Student: How does a small binder grip a site that mixes greasy helical side chains with charged residues and exposed loop backbone? The target is a tetratricopeptide repeat protein: MKWFVTLQTKIKGRFFKSNLKEVNLEKGKQLYLTSRFKEAILHLDNAANSEFDSTVYELRASCFQKLDYHYKAIEDFDKVIEFNPLEFSYYYSRAVSKKAVFDFTGQIEDLHNCIHYYKKNKNIEIGLLKTVETDLITAGNHIEKLKKNIGSFQNASYLEIKALLNDCLQQIKKIKPQTNKLRTAVRQIKTKVSTSN

The starting minibinder is: MTEEEVFEEMREYGFSPDSVSYNPETGRFSIDEEAAERIERLAAAAGSQAEAQELIILFNLWGALVALRAFEARGR

Structure prediction before any mutation:
């Protein structure tokens, strides 16, 4: 009798754990479809902590994109692509987030992979190819503008310096910069102080 | 990000306002070659392309602020 109850409890525990990932994924989908992205992420975090499923990371990355959390979206798309490297649509999705964080070289690399794996698909969508080619040109132009800004400073008039300042202020408003080196140093100092106390 | 935070961060990367010069005969500003080479090395050593691009934007903002403050001080 004790062995039978113990065995049933153990089997029920494994079954609930497997079902909890699937339940959280389904809940996340429903919340995503109703644009409740922060709530969806809470469930998708739980699903991701249960067992690996690339579908969980794909949906969570989409939630992060909707919330403009592009660095987190890129991290989740990295995991999706690692598991599904032949699916062209994931490269396009990651490129969208890389553009948003001014990683134009990473955007270009993803757009090239998107085209590469898209052409291996027998169903050709001309509209996607035209969009990707346009995005490649735009990203290339942004890289050339950044390089020109360094060169422009080498012999610039007062008005050119004011224009550069305004351009930089506009670009900085679009960046949510992470001062990673300073934040890491501050965390290490706080940790040492807490340990000493 | 405040202007003081920009100056402090660029100082930690080893940049000095003395790197920005003004030529009164031409009315033009420039940055010295050592500073230009430093920003290229720092961008190449960055952990990601996004970090390199952010660093270049920050450098350009810093240099523009240094140039404008120096010009306004001479105009007094």
């Amino acid at each position: 009798m004790k062995w039978f109850v113990t065995l049933q409890t153990k089997i029920k525990g494994r079954f609930f754990k497997s079902n909890l990932k699937e339940v959280n994924l389904e809940k996340g989908k429903q919340l995503y479809l109703t644009s409740r992205f922060k709530e969806a992420i809470l469930h998708l975090d739980n699903a991701a902590n249960s067992e690996f499923d690339s579908t969980v990371y794909e949906l969570r990355a989409s939630c992060f994109q909707k919330l403009d959390y592009h660095y987190k979206a890129i991290e989740d798309f990295d995991k999706v692509i690692e598991f599904n490297p032949l699916e062209f649509s994931y490269y396009y999705s990651r490129a969208v987030s890389k553009k948003a964080v001014f990683d134009f070289t990473g955007q270009i690399e993803d757009l090239h992979n998107c085209i590469h794996y898209y052409k291996k698909n027998k169903n050709i969508e001309i509209g996607l190819l035209k969009t990707v080619e346009t995005d490649l040109i735009t990203a290339g132009n942004h890289i050339e503008k950044l390089k020109k800004n360094i060169g422009s400073f080498q012999n610039a008039s007062y008005l050119e310096i004011k224009a550069l300042l305004n351009d930089c202020l506009q670009q900085i408003k679009k960046i949510k910069p992470q001062t990673n080196k300073l934040r890491t140093a501050v965390r290490q100092i706080k940790t040492k102080v807490s340990t000493s106390n | 990000m405040t202007e003081e935070e920009v100056f402090e961060e660029m100082r930690e990367y080893g940049f000095s306002p003395d790197s920005v010069s003004y030529n009164p005969e031409t009315g033009r500003f420039s940055i010295d070659e050592e500073a230009a080479e430093r920003i290229e090395r720092l961008a190449a050593a960055a952990g990601s392309q996004a970090e390199a691009q952010e660093l270049i934007i920050l450098f350009n903002l810093w240099g523009a602020l240094v140039a404008l403050r120096a010009f306004e001080a001479r105009g007094r």

Tutor: It must bury nonpolar surface without stranding polar groups. Nothing here is measured in a lab; structures and effects alike are computed. The starting design, our first parent, has no reliable pose.

Student: Good or bad for binding: p.Gln49His/p.Gln53Ile/p.Leu61Glu?

Tutor: Bad, by prediction. All three lie in binder helix 3, but neither design docks convincingly, so contacts cannot explain it.

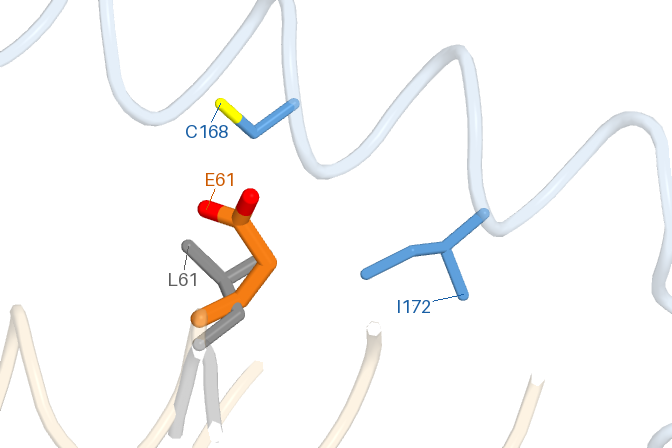
The p.Leu61Glu change near target Cys168 and Ile172, with the old side chain gray, the new orange and target residues blue. Only one of the repeated predictions is pictured each time, with dashes for its possible hydrogen bonds; a bond that most other predictions lack is treated as absent in the text.

Student: Would p.Ala50Leu help or hurt?

Tutor: It is predicted to help greatly. A definite pose appears, with Leu50 of helix 3 against target Ile175, Gln178 and Thr179. Leucine probably covers nonpolar surface beyond alanine's reach. This becomes the parent.

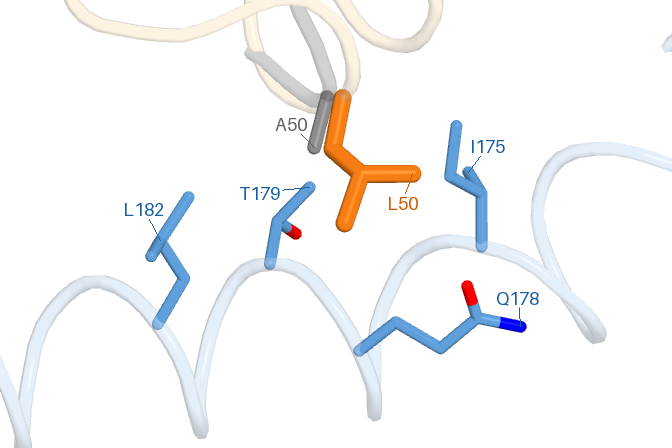
The p.Ala50Leu change beside target Ile175, Gln178, Thr179 and Leu182.

Student: Does binding survive p.Glu40Asn/p.Gln53Met/p.Glu54Gln intact?

Tutor: No, modelled binding weakens sharply. Binder Glu54 forms salt bridges with target Lys176 and Arg183, which neutral glutamine cannot. Met53 finds target Phe102 and Leu146, but the pose shifts and Leu50 leaves Ile175. Position 40 stays peripheral. The lost charge is a plausible cause, though not isolated.

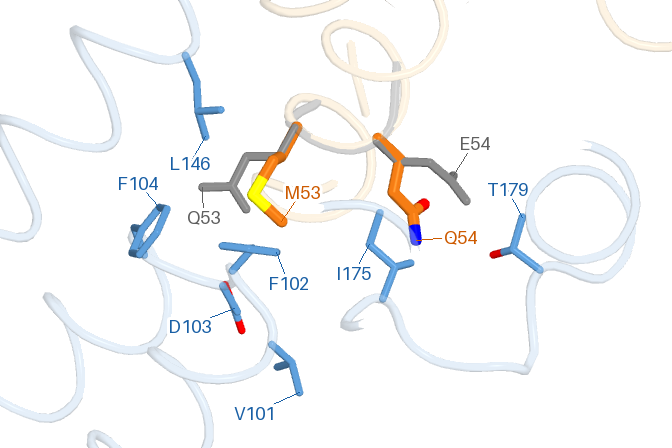
The p.Glu54Gln/p.Gln53Met changes near target Phe102, Leu146, Ile175 and Thr179.

Student: Would p.Phe29Tyr/p.Glu51Asn/p.Ala64Arg disrupt binding?

Tutor: Yes, severely in the prediction, leaving no dependable pose. In the parent, Phe29 of strand 2 contacts target Ile161, Glu51 pairs with Arg183, and Ala64 meets Leu165. Losing a salt bridge or crowding leucine with arginine could each matter.

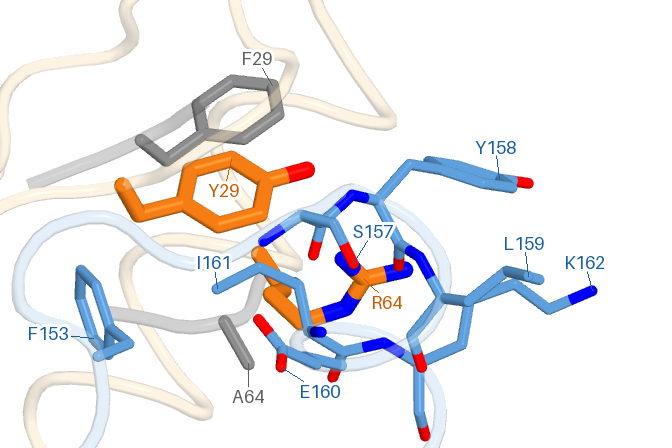
The p.Phe29Tyr/p.Ala64Arg changes near target Phe153, Tyr158 and Ile161.

Student: How does p.Arg74Tyr alter the interaction?

Tutor: The computed interaction is diminished. Neither residue, near the end of helix 3, holds a target contact, and binder Leu68 even gains target Lys162. The contacts offer no explanation.

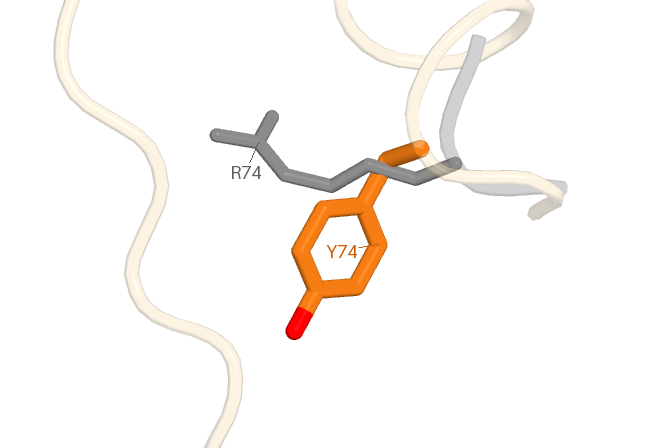
The p.Arg74Tyr change, with no target residue close enough to draw.

Student: Is p.Leu61Gln good or bad for binding?

Tutor: Very bad, as predicted, and the pose becomes uncertain. Binder Leu61 nestles among target Leu165, Cys168 and Leu169. That nonpolar patch presumably cannot satisfy an amide, which also fits the earlier setback involving glutamate here.

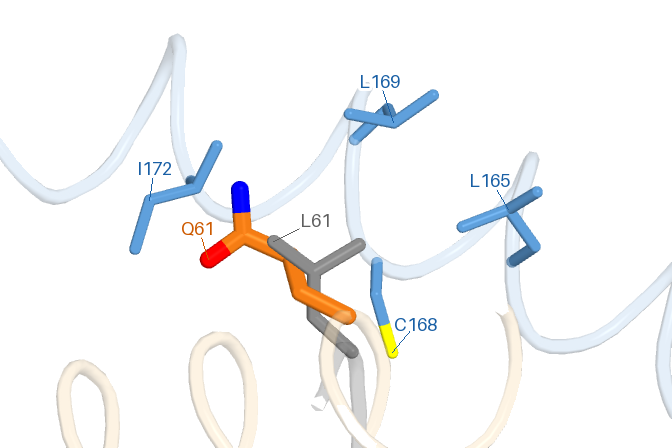
The p.Leu61Gln change beside target Leu165, Cys168, Leu169 and Ile172.

Student: Does p.Asn60Leu help or hurt?

Tutor: It is expected to hurt badly. Binder Asn60 hydrogen-bonds to the backbone of target Asn149. Leucine keeps contact with Leu164 and adds Ile150, but cannot make that bond, and the pose moves. The amide likely helps position helix 3.

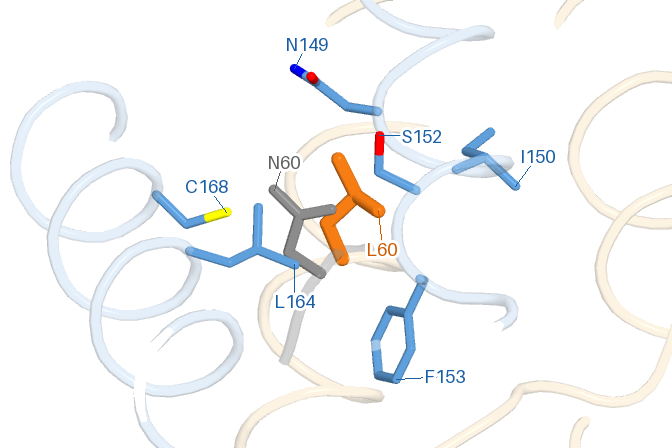
The p.Asn60Leu change among target Asn149, Ile150 and Leu164.

Student: Does binding survive p.Ile39Leu/p.Gln49Pro/p.Ile57Val?

Tutor: Yes, predicted binding is about the same. Binder position 39 loses target Ile150, and 49 its glancing touch on Phe102. The shorter Val57 gives up Ile175 but keeps Cys168, Gln171 and Ile172. New contacts from binder Glu51 and Leu68 may compensate. The parent stays.

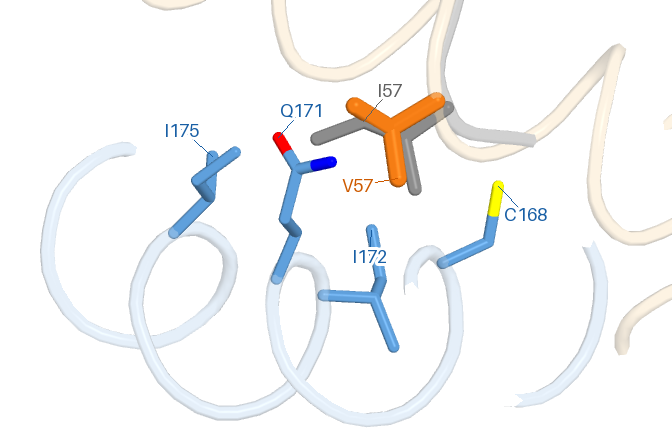
The p.Ile57Val change beside target Cys168, Gln171, Ile172 and Ile175.

Student: Would p.Phe29Leu/p.Leu65Ala/p.Ala67Ile disrupt binding?

Tutor: Yes, modelled binding suffers greatly, and no trustworthy pose remains. Binder Phe29 and Ala67 both rest on target Ile161, and Leu65 on Leu165. Shrinking two side chains while enlarging another may spoil that shared fit.

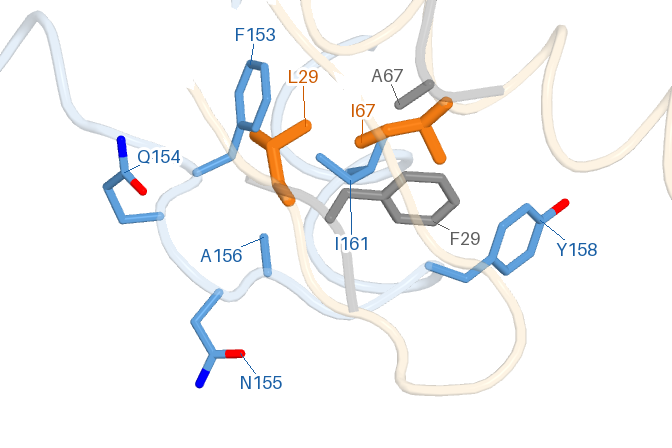
The p.Phe29Leu/p.Ala67Ile changes near target Phe153, Tyr158 and Ile161.

Student: What does p.Met1Phe do to the interaction?

Tutor: The predicted interaction is greatly diminished, with no settled pose. Binder Met1 only grazes target Lys176, so its contacts cannot account for so large an effect.

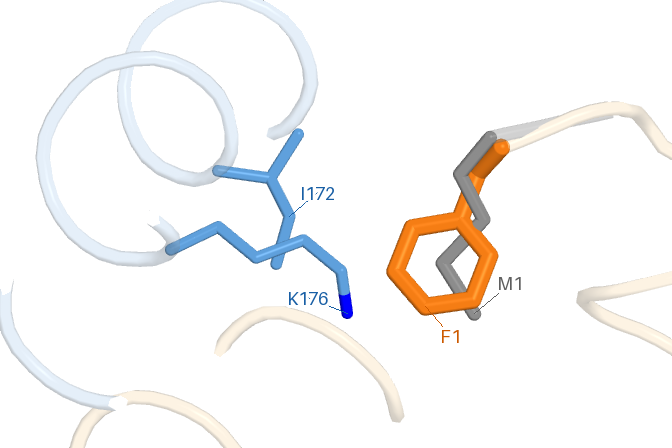
The p.Met1Phe change near target Ile172 and Lys176.

Student: Good or bad: p.Arg28Trp/p.Phe29Tyr/p.Ala36Gly?

Tutor: Bad for computed binding. Tryptophan loses binder Arg28's salt bridge to target Glu160 and its hydrogen bond to the Asn155 backbone. Tyr29 keeps Ile161 but loses the backbone bond to Ala156, and Gly36 no longer brushes Ile150. A looser hold on the target loop seems likely.

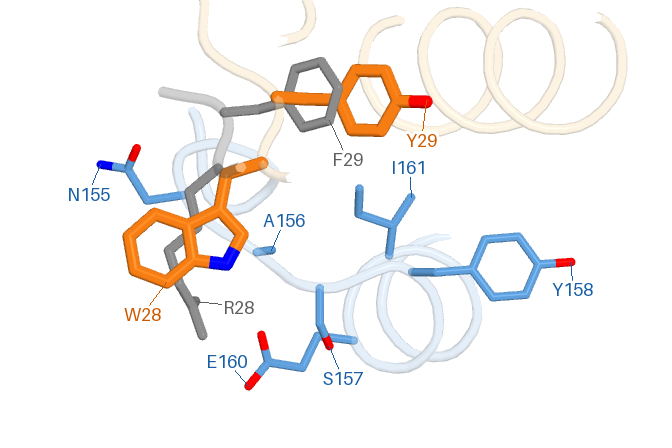
The p.Phe29Tyr/p.Arg28Trp changes beside target Asn155, Ala156, Glu160 and Ile161.

Student: Would p.Phe29Val/p.Ala44Tyr/p.Leu50Trp help or hurt?

Tutor: Neither, really, by prediction. Val29 preserves both backbone bonds, so a ring is apparently not essential there. Tyr44 in helix 2 reaches target Phe104, Thr105, Ile143 and Leu146, and Trp50 retains Ile175. But the pose shifts and binder Glu54 loses Lys176, so gains may cancel losses. The parent stays.

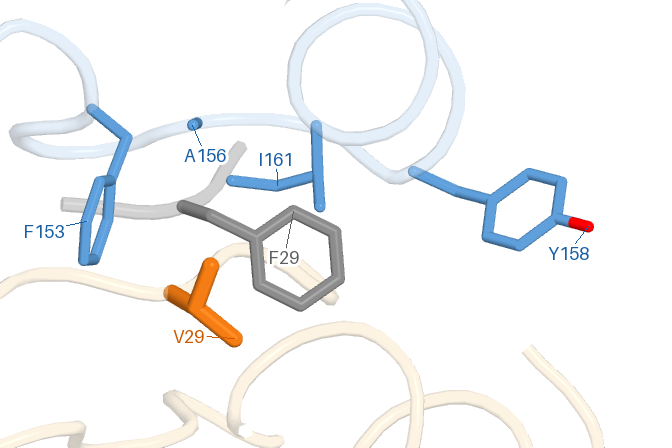
The p.Phe29Val change among target Phe153, Ala156, Tyr158 and Ile161.

Student: Does binding come through p.Ala43Val/p.Leu50Arg/p.Ile57Val intact?

Tutor: No, expected binding falls steeply, and the docking is unreliable. Val57 is tolerated in an earlier variant, and binder Ala43 has no steady contact. Suspicion falls on charged Arg50 replacing the leucine against target Ile175, though nothing isolates it.

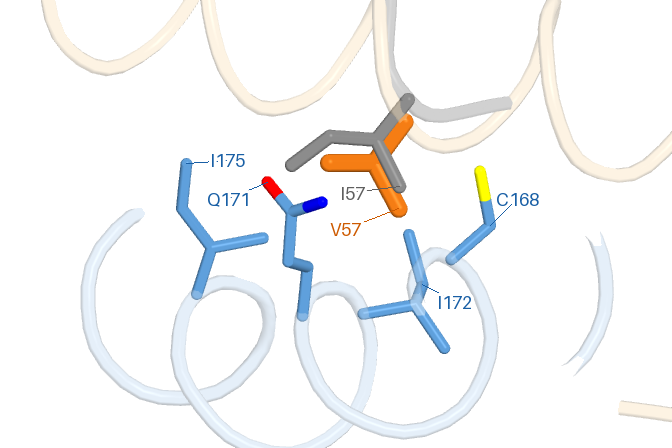
The p.Ile57Val change near target Cys168, Gln171, Ile172 and Ile175.

Student: Would p.Ile31Leu/p.Gln49Pro/p.Ile56Leu disrupt binding?

Tutor: No, predicted binding is greatly enhanced. Leu31 stays on target Phe153, though its backbone bond to Gln154 goes. Pro49 meets Thr105, and position 56 moves from Ile150 to Leu146 and Lys147. Binder Gln53 gains a bond to the Phe104 backbone, and Phe29 adds Ser157 and Tyr158. Helix 3 may sit better, but no single change earns the credit. All three enter the parent.

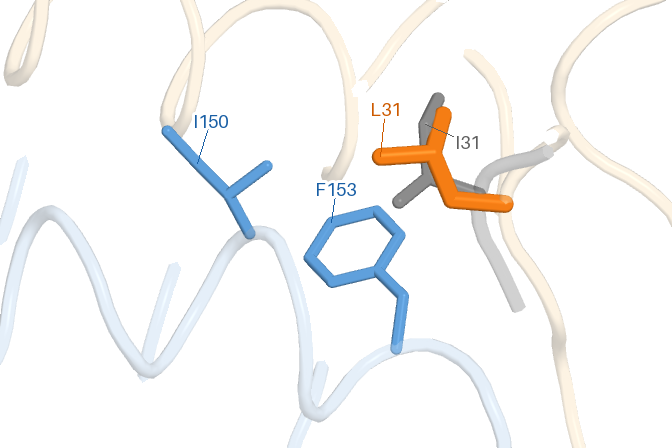
The p.Ile31Leu change beside target Ile150 and Phe153.

Student: How does p.Ser19Ala/p.Ser30Gly/p.Gly63Asn alter the interaction?

Tutor: The modelled interaction is enhanced. Binder position 19 remains out of contact, and Gly30 loses serine's backbone bond with target Phe153. However, Asn63 leans on that ring, which glycine only skims, Phe29 joins it, and Leu31 regains its bond to Gln154. Enclosing Phe153 more fully may explain the gain. This becomes the parent.

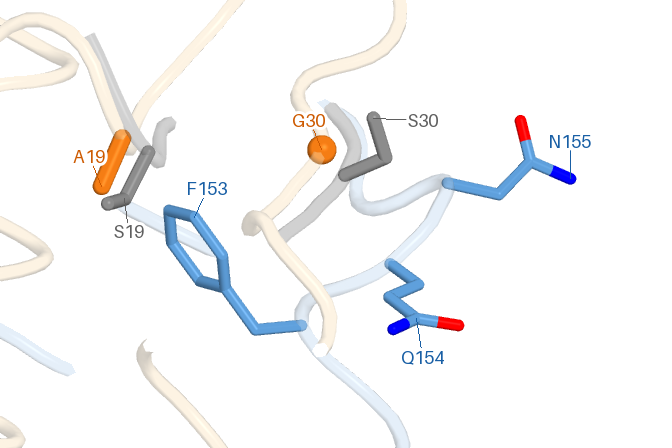
The p.Ser30Gly/p.Ser19Ala changes, with target Phe153, Gln154 and Asn155.

Student: Good or bad for binding: p.Leu50Thr/p.Glu54Arg/p.Leu68Ala?

Tutor: Very bad, in the prediction. Thr50 leaves the patch around target Ile175 for Asp103. Arg54 reverses the charge and loses the salt bridges to Lys176 and Arg183. Ala68 only brushes Tyr158, Ile161 and Leu165, where leucine fits closely. Any of these could contribute.

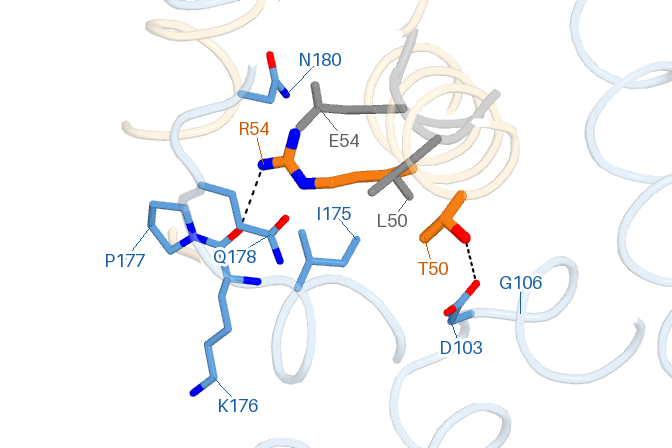
The p.Glu54Arg/p.Leu50Thr changes near target Asp103, Ile175, Lys176 and Gln178.

Student: Which design is best overall?

Tutor: The one carrying p.Ser19Ala/p.Ser30Gly/p.Ile31Leu/p.Gln49Pro/p.Ala50Leu/p.Ile56Leu/p.Gly63Asn. It has a confident modelled interface and far better predicted binding than the start: MTEEEVFEEMREYGFSPDAVSYNPETGRFGLDEEAAERIERLAAAAGSPLEAQELLILFNLWNALVALRAFEARGR

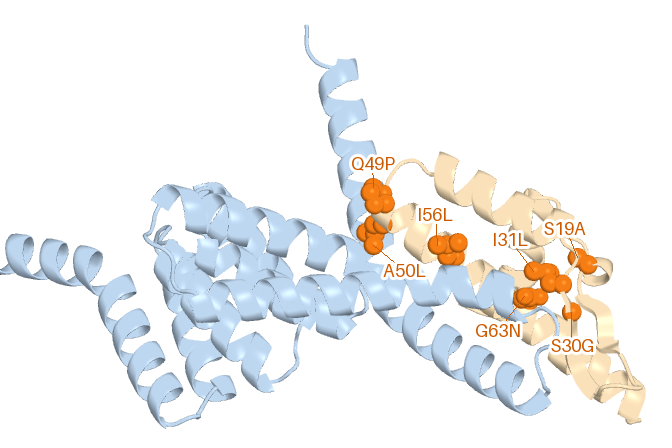
The final complex, target pale blue and binder pale orange, with side chains that differ from the start as orange spheres.

Student: So what does this target want?

Tutor: The predictions favor a nonpolar stripe along binder helix 3: Leu50 on target Ile175 and Leu182, Ile57 on Ile172, Leu61 on Cys168 and Leu169, and Ala64, Leu65 and Leu68 around Leu165. They favor binder Phe29, Leu31 and Asn63 surrounding target Phe153, with strand 2 bonding to the adjacent loop backbone.

Polar groups do best with partners: binder Glu51 and Glu54 facing target Arg183 and Lys176, Arg28 facing Glu160, and the Gln53 and Asn60 amides reaching target backbone.

Single changes give the clearest evidence, favoring leucine over alanine at 50, leucine at 61 and asparagine at 60. They also warn, without explanation, against phenylalanine at 1 and tyrosine at 74. More tentatively, the predictions favor keeping the salt bridges and not shrinking the stripe's leucines or replacing them with charged residues.